The target was a hemerythrin-like metal-binding protein from Thermodesulfobacteriota.

Target sequence: MEAILWKPCYCVGHCLIDRQHQELVHLVNFMIQKVSEQCPKPVIDAILIKLINYAERHFTDEEEVMRTINYPELEAHQKEHERLVMEVFNFKDAFDKGKVTKFDLLEFLKDWLLDHVINEDLRLKKYFL

Starting minibinder sequence: SRREEILERARELFESAMEEIQEMIREAEEKGDEELVRMMQSFENKLMKDFFLLIRRLRRRMSQ

Backbone model:
């Protein structure tokens, strides 16, 4: 599975948010690398905890930025952040039960990051011109 | 609540990962593989730090 390539269209125009998105991309790429190296399961679990911790830190920082600019959909965005974290745990459970493969886990993480974490934040662009 | 569920799910994941990592450390120690012991202990420490930060962050958000 190929690593995620950072694209300029992922930027929302806020230095902290854009850097943290790039850190999340790097971490998903680290998971892709370790799965391709046939890492043991506890390594996968530890990387997932690290990913969730980074995501929660990013969500906390992002929500504070949104509060500072009086973003009108802050509460809805906070609920989406909680849903995104639960999705990771739910997919991990399916993986542990053998219902999905490790490659399905990587595809899920790529879509989770690009389609939900980064893409939802693109609505912030107009506030940072 | 959803945040309480996230906290419990995070605890379960952490406990499972820590148990397996600690077993790997014990096996490396028995084989005398000092480099692997150091690497896994560093991984263990990072996992504990990440879990502590996650739980603290989740609890703070629940109280808001």
């Amino acid at each position: 599975m190929e690593a995620i390539l950072w694209k300029p269209c992922y930027c929302v125009g806020h230095c902290l948010i854009d850097r943290q998105h790039q850190e999340l991309v790097h971490l998903v790429n680290f998971m892709i690398q370790k799965v391709s190296e046939q890492c043991p399961k506890p390594v996968i679990d530890a990387i997932l905890i690290k990913l969730i911790n980074y995501a929660e830190r990013h969500f906390t920082d992002e929500e504070e930025v949104m509060r500072t600019i009086n973003y009108p959909e802050l509460e809805a965005h906070q609920k989406e952040h909680e849903r995104l974290v639960m999705e990771v745990f739910n997919f991990k459970d399916a993986f542990d039960k053998g219902k999905v493969t490790k490659f399905d886990l990587l595809e899920f993480l790529k879509d989770w990051l690009l389609d939900h974490v980064i893409n939802e934040d693109l609505r912030l662009k107009k506030y940072f011109l | 609540s959803r945040r309480e569920e996230i906290l419990e799910r995070a605890r379960e994941l952490f406990e499972s990962a820590m148990e397996e990592i600690q077993e790997m450390i014990r096996e490396a120690e028995e084989k005398g593989d000092e480099e692997l012991v150091r690497m896994m202990q560093s991984f263990e420490n990072k996992l504990m730090k990440d879990f502590f930060l996650l739980i603290r962050r989740l609890r703070r958000r629940m109280s808001q």

All structures and binding outcomes described here were computed, and none was measured experimentally.

The first mutant carried Phe43Ser in helix 2 of the binder, where the phenylalanine had packed against the target's Val43 and Ala46. The substitution was predicted to improve binding greatly, and the mutant became the working design. Serine only grazed the target's Pro42, Val43 and Ala46, but the binder's Met39 and Met40 now reached the target's Pro40, and Met39 also met Val43. Removing the bulky ring may have let this part of the helix settle against the target.

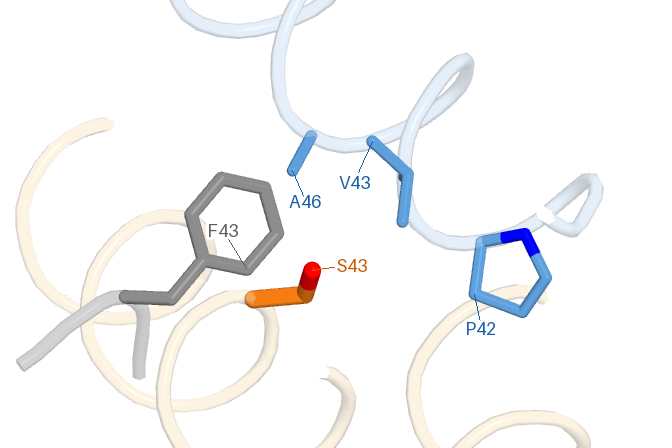
Phe43Ser near the target's Pro42, Val43 and Ala46, with the old side chain in gray, the new one in orange and target residues in blue. In every panel, a dashed line is a polar contact in that particular model; the text goes by what most predictions agree on, which may be fewer bonds.

Ile21Phe, in helix 1, replaced a residue that had rested on the target's Pro42. It was predicted to strengthen binding and was carried forward. The ring lay across the target's Pro42, Val43 and Ala46, while the binder's Met39 lost its recent contacts. This nonpolar patch appeared to accommodate an aromatic group at position 21, although the wider coverage was not necessarily the cause of the gain.

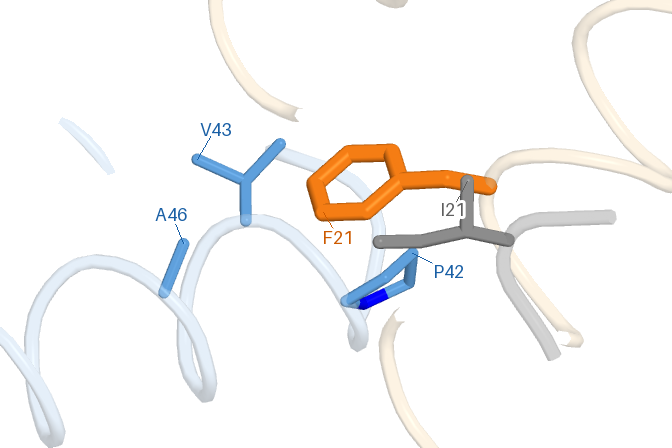
Ile21Phe with the target's Pro42, Val43 and Ala46.

Asp50Glu lengthened an acidic side chain in helix 2 that had packed against the target's Lys50 and formed a salt bridge with it. Binding was predicted to weaken, so aspartate was retained. Glutamate still lay against Lys50 and hydrogen-bonded to the target's Asn53, but the salt bridge was gone. The longer, more flexible side chain probably fitted this site less well than a short polar one.

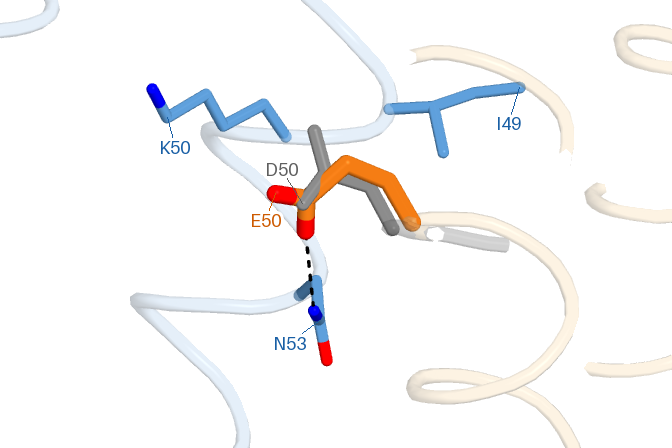
Asp50Glu with the target's Ile49, Lys50 and Asn53.

In helix 2, Leu53 had made only marginal contact with the target's Asn53 and was changed by the substitution Leu53Asp. This was predicted to be beneficial, and it entered the working design. Aspartate touched Asn53 just as lightly, so the contacts did not explain the gain. A charged group may simply have suited this polar edge of the interface better than a hydrophobic one.

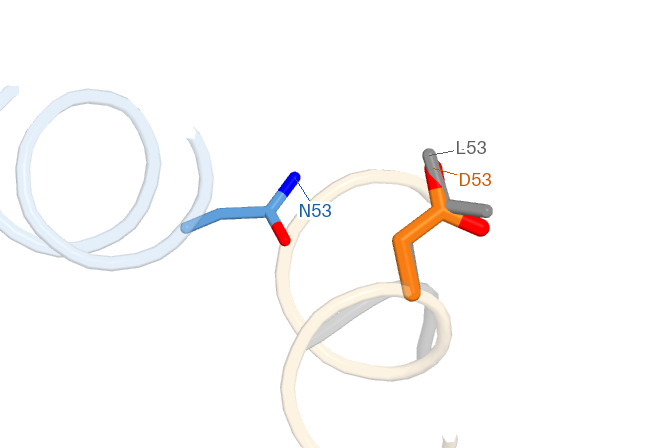
Leu53Asp beside the target's Asn53.

Glu5Ala shortened a helix 1 residue that had packed against the target's Met86. The change was predicted to be neutral and was not kept. Alanine preserved the Met86 contact, and elsewhere the binder's Arg57 gained hydrogen bonds to the target's Asn53. The carboxylate at position 5 apparently contributed little.

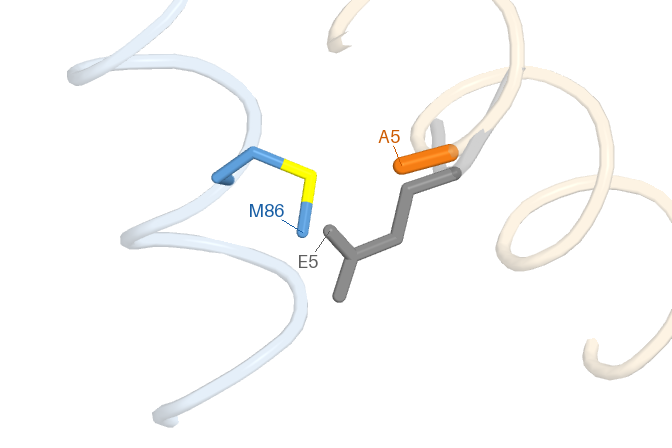
Glu5Ala beside the target's Met86.

Glu5Met placed a long nonpolar side chain at the same site next to the target's Met86. Binding was predicted to remain essentially unchanged, and glutamate stayed. Methionine reached the target's Val85 and Phe89 as well as Met86. The binder's Arg2 gained salt bridges to the target's Glu56 and Glu63, but Arg2 and Ile6 left Met86, and Arg3 lost its salt bridge to the target's Glu82. These gains and losses may have cancelled out.

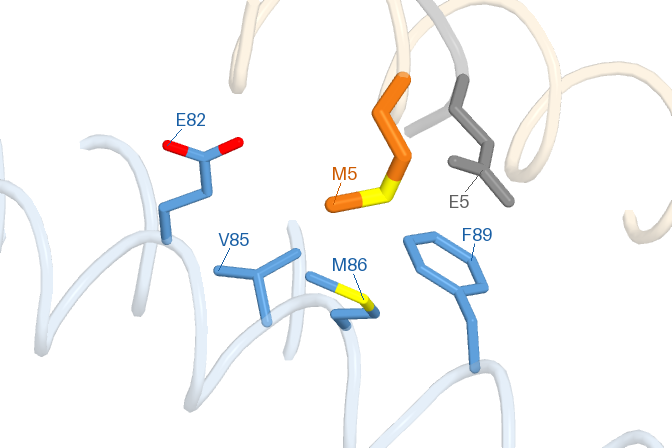
Glu5Met with the target's Glu82, Val85, Met86 and Phe89.

The next mutant combined Arg9Phe, Asp50Asn and Arg61Lys. In helix 1, Arg9 had packed on the target's Phe89, hydrogen-bonded to its backbone and to Asn90, and formed a salt bridge with Asp93. In helix 2, Asp50 had paired with the target's Lys50, and Arg61 with its Glu56 and Glu63. The combination was predicted to impair binding severely and was discarded. No reliable pose was obtained. Phenylalanine could not have reproduced the polar bonds of Arg9, a plausible cause, but this mutant did not separate the substitutions.

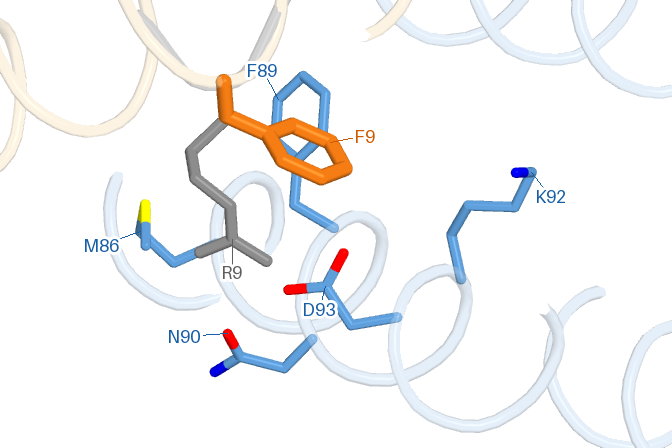
Arg9Phe, overlaid on the earlier design's pose, with the target's Met86, Phe89, Asn90, Lys92 and Asp93.

Phe51Arg altered a helix 2 residue that had only brushed the target's Ile49. It was predicted to be strongly deleterious, and the working design was unchanged. The complex could not be modelled with confidence. Despite its slight contact with the target, the ring may have supported packing between the binder's helices, or a charge may have been poorly tolerated next to the hydrophobic Ile49.

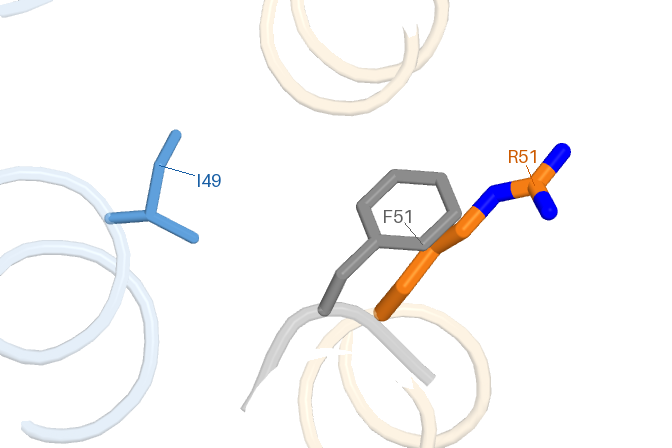
Phe51Arg near the target's Ile49.

Phe21Thr removed the helix 1 ring that had covered the target's Pro42, Val43 and Ala46. The substitution was predicted to have little effect on binding, and phenylalanine was kept. Threonine barely reached Pro42, but the binder's Met39 and Met40 gained contacts with the target's Pro40 and Val43, respectively. The methionines may have compensated for the ring. Since threonine matched phenylalanine whereas isoleucine had not, size alone did not explain the results at this position.

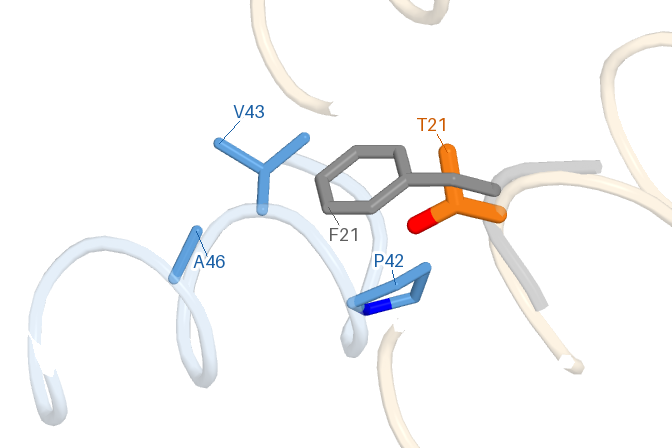
Phe21Thr with the target's Pro42, Val43 and Ala46.

Asp50Ile put a branched hydrocarbon in place of the aspartate that had paired with the target's Lys50. A large loss of binding was predicted, and the mutant was set aside. It yielded no dependable pose. Isoleucine offered neither a charge nor a hydrogen-bonding group, which probably made it a poor neighbor for the target's Lys50 and Asn53.

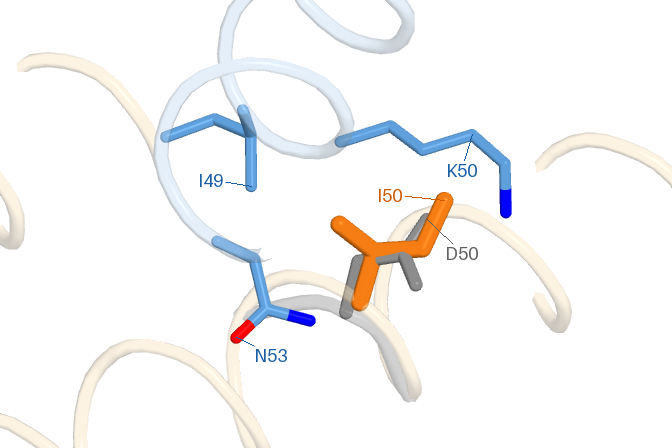
Asp50Ile, overlaid on the earlier design's pose, with the target's Ile49, Lys50 and Asn53.

Ser16Tyr, Phe21Ile and Leu58His were tested together. In helix 1, Ser16 had made no consistent target contact and Phe21 had spanned the target's Pro42, Val43 and Ala46. In helix 2, Leu58 had packed against the target's Glu56. This mutant was predicted to weaken binding greatly and was not adopted. Tyrosine grazed the target's Lys41 and Asp45, isoleucine retained only Pro42, and histidine scarcely touched Glu56. The binder's Leu54 also lost contact with the target's Ile52. Phe21Ile reversed an earlier predicted gain and probably contributed, but the shares of the other substitutions were unresolved.

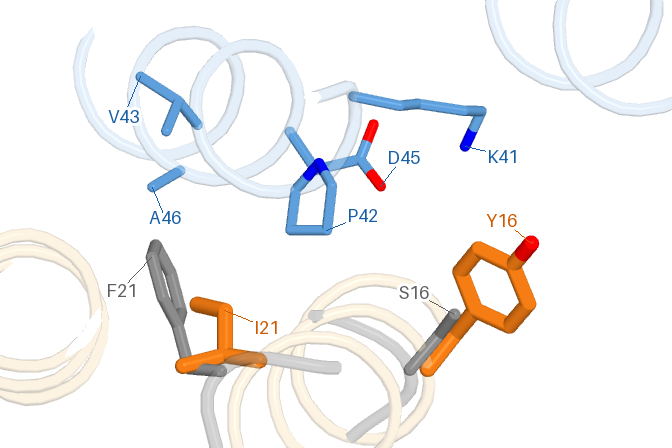
Phe21Ile and Ser16Tyr with the target's Lys41, Pro42, Val43, Asp45 and Ala46.

Ala10Met enlarged a helix 1 residue that had sat against the target's Phe89. It was predicted to impair binding substantially, so alanine remained. Methionine reached the target's Ile49 and Ile52 in addition to Phe89, and the binder's Asp50 and Arg57 gained hydrogen bonds to the target's Asn53. However, the binder's Leu54 lost its packing on Ile52 and its backbone hydrogen bond to Asn53, and Ala17 left the target's Asp45. The larger side chain probably crowded a close-fitting site and displaced its neighbors.

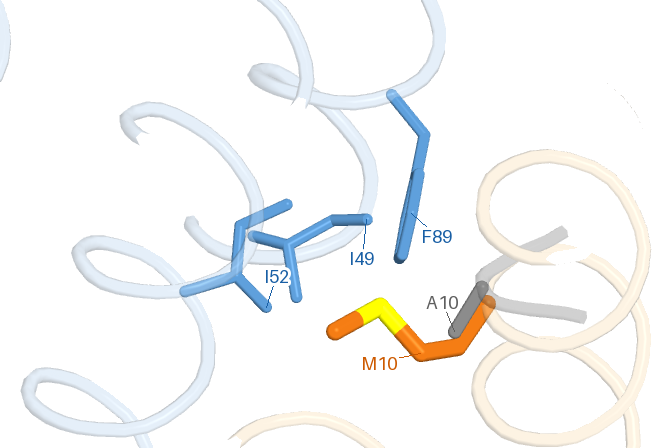
Ala10Met with the target's Ile49, Ile52 and Phe89.

Phe51Tyr added a hydroxyl to the ring that had lightly touched the target's Ile49. This was predicted to be neutral and was not carried forward. Tyrosine made the same faint contact. Together with the arginine mutant, the result suggested that position 51 favored an uncharged aromatic side chain but had room for a small polar addition.

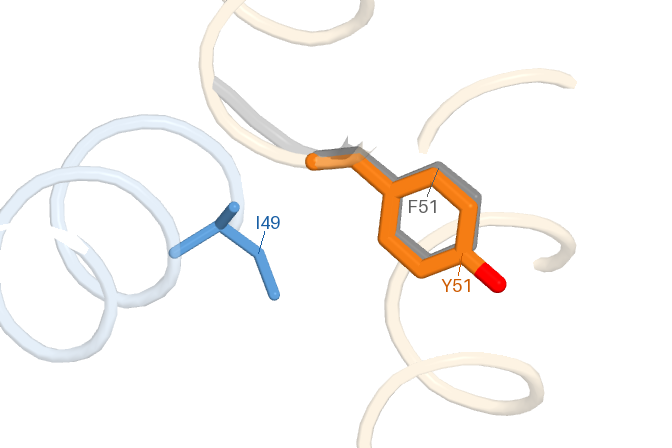
Phe51Tyr near the target's Ile49.

Leu54Asn changed a helix 2 residue that had packed against the target's Ile52, Asn53 and Glu56 and shared a backbone hydrogen bond with Asn53. Binding was predicted to weaken sharply, and leucine was retained. The mutant had no well-defined pose on the target. Asparagine is close to leucine in size, so the likely problem was a polar amide at a site that required hydrophobic packing.

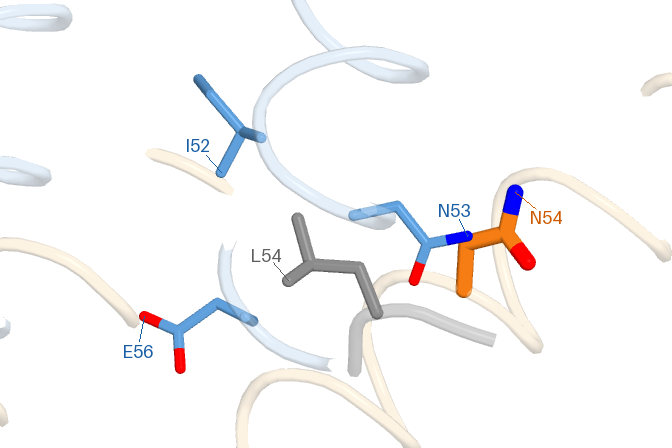
Leu54Asn, overlaid on the earlier design's pose, with the target's Ile52, Asn53 and Glu56.

Asp50Asn was then tested alone, removing the charge that had paired with the target's Lys50. It was predicted to leave binding about the same, and aspartate stayed in the working design. Asparagine packed on Lys50 and hydrogen-bonded to the target's Asn53 without a salt bridge. Given the glutamate and isoleucine results, a short polar side chain appeared to matter more here than charge. The predicted loss in the earlier combination therefore more likely involved Arg9Phe, Arg61Lys or both.

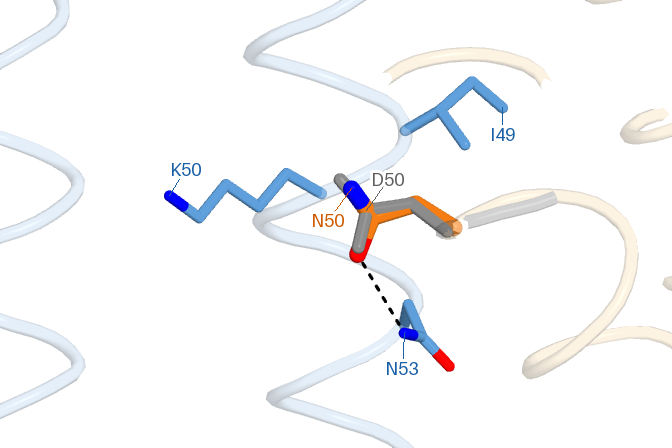
Asp50Asn with the target's Ile49, Lys50 and Asn53.

Another mutant combined Leu13Ile, Phe21Tyr and Asp50Glu. In helix 1, Leu13 had packed against the target's Asp45 and Ile49, and Phe21 against its Pro42, Val43 and Ala46. Asp50 had formed the salt bridge to the target's Lys50. The set was predicted to be highly deleterious and was dropped. No trustworthy pose emerged. Asp50Glu alone had been predicted to cause a smaller loss, so the branching of isoleucine or the hydroxyl of tyrosine may have added to it, although neither was tested separately.

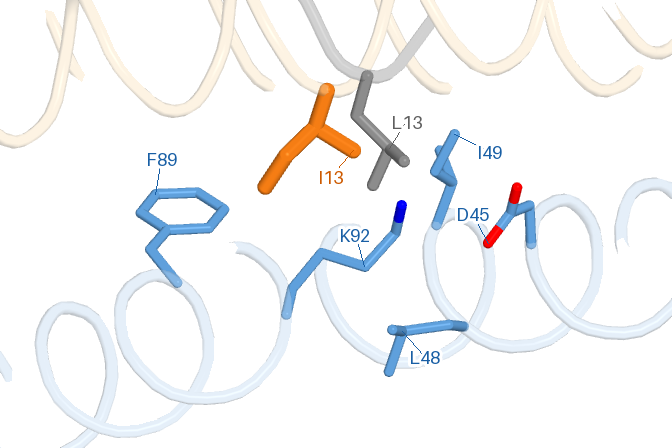
Leu13Ile with the target's Asp45, Leu48, Ile49, Phe89 and Lys92.

Leu58Phe introduced a ring in helix 2 where leucine had lain against the target's Glu56. The substitution was predicted to impair binding and was not kept. Phenylalanine maintained that contact, and the binder's Ile6 gained one with the target's Glu82, so the contacts gave no clear explanation. The larger, rigid side chain may have fitted less well than leucine.

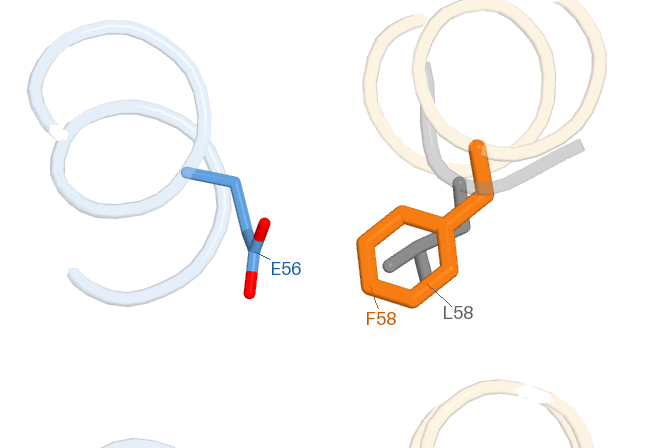
Leu58Phe beside the target's Glu56.

Met40Ile replaced a helix 2 residue that had just grazed the target's Val43. No appreciable change in binding was predicted, and methionine remained. Isoleucine made no persistent contact with the target, which suggested that this peripheral interaction had contributed little.

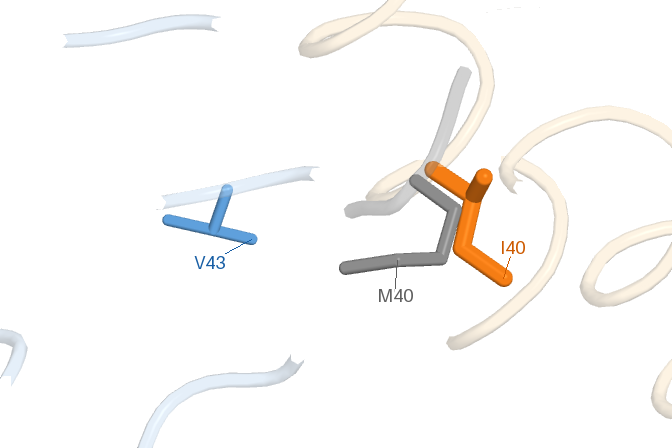
Met40Ile near the target's Val43.

Glu12Arg, Met24Leu and Leu36Tyr were introduced together. Glu12 in helix 1 and Leu36 in helix 2 had lacked stable target contacts, whereas Met24 in helix 1 had packed against the target's Pro40 and Pro42. The combination was predicted to strengthen binding and became the working design. Arg12 stayed clear of the target, Leu24 kept both proline contacts, and Tyr36 lightly touched Pro40. The binder's Met40 also came to pack against the target's Val43. A closer fit in this region was a possible reason, but no single substitution could be credited.

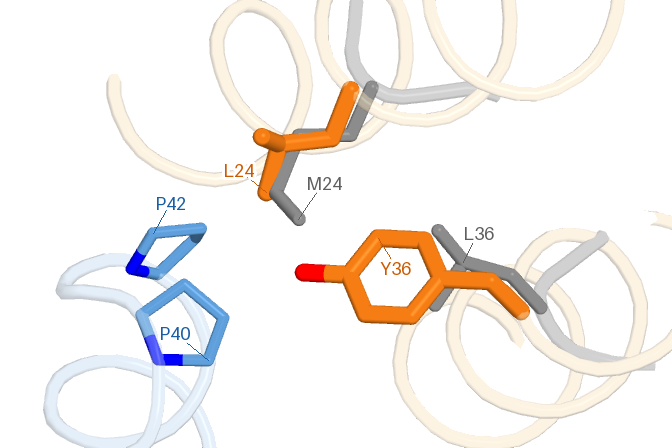
Met24Leu and Leu36Tyr with the target's Pro40 and Pro42.

This mutant was the best design overall. It carried Glu12Arg, Ile21Phe, Met24Leu, Leu36Tyr, Phe43Ser and Leu53Asp, had a confidently modelled interface, and was predicted to bind far better than the starting design.

Final minibinder sequence: SRREEILERARRLFESAMEEFQELIREAEEKGDEEYVRMMQSSENKLMKDFFDLIRRLRRRMSQ

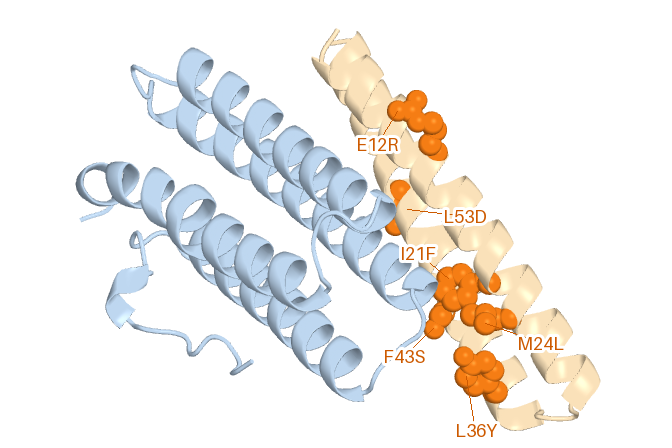
The final complex, with the target in pale blue, the binder in pale orange and side chains that differ from the starting design as orange spheres.

Overall, the predictions favored a binder with close-fitting nonpolar side chains in the middle of the interface: a small Ala10 against the target's Phe89, and Leu54 against its Ile52, Asn53 and Glu56. The binder's Leu13 and Leu47 packed on the target's Ile49, although their individual importance was not established. Around the target's Pro40, Pro42, Val43 and Ala46, the predictions favored a small serine at binder position 43, phenylalanine or threonine at 21, and Leu24 in combination with Arg12 and Tyr36.

Facing the target's Lys50 and Asn53, they favored a short polar residue at binder position 50 and aspartate over leucine at 53. Position 51 accepted either aromatic residue tried, while positions 5 and 40 tolerated the changes made there. The binder's Arg9 and Arg61 held salt bridges to the target's Asp93 and to its Glu56 and Glu63, respectively, and appeared worth preserving, although they were only changed together. The predictions argued against bulk at binder positions 10, 43 and 58, a longer or hydrophobic side chain at 50, arginine at 51 and a polar amide at 54.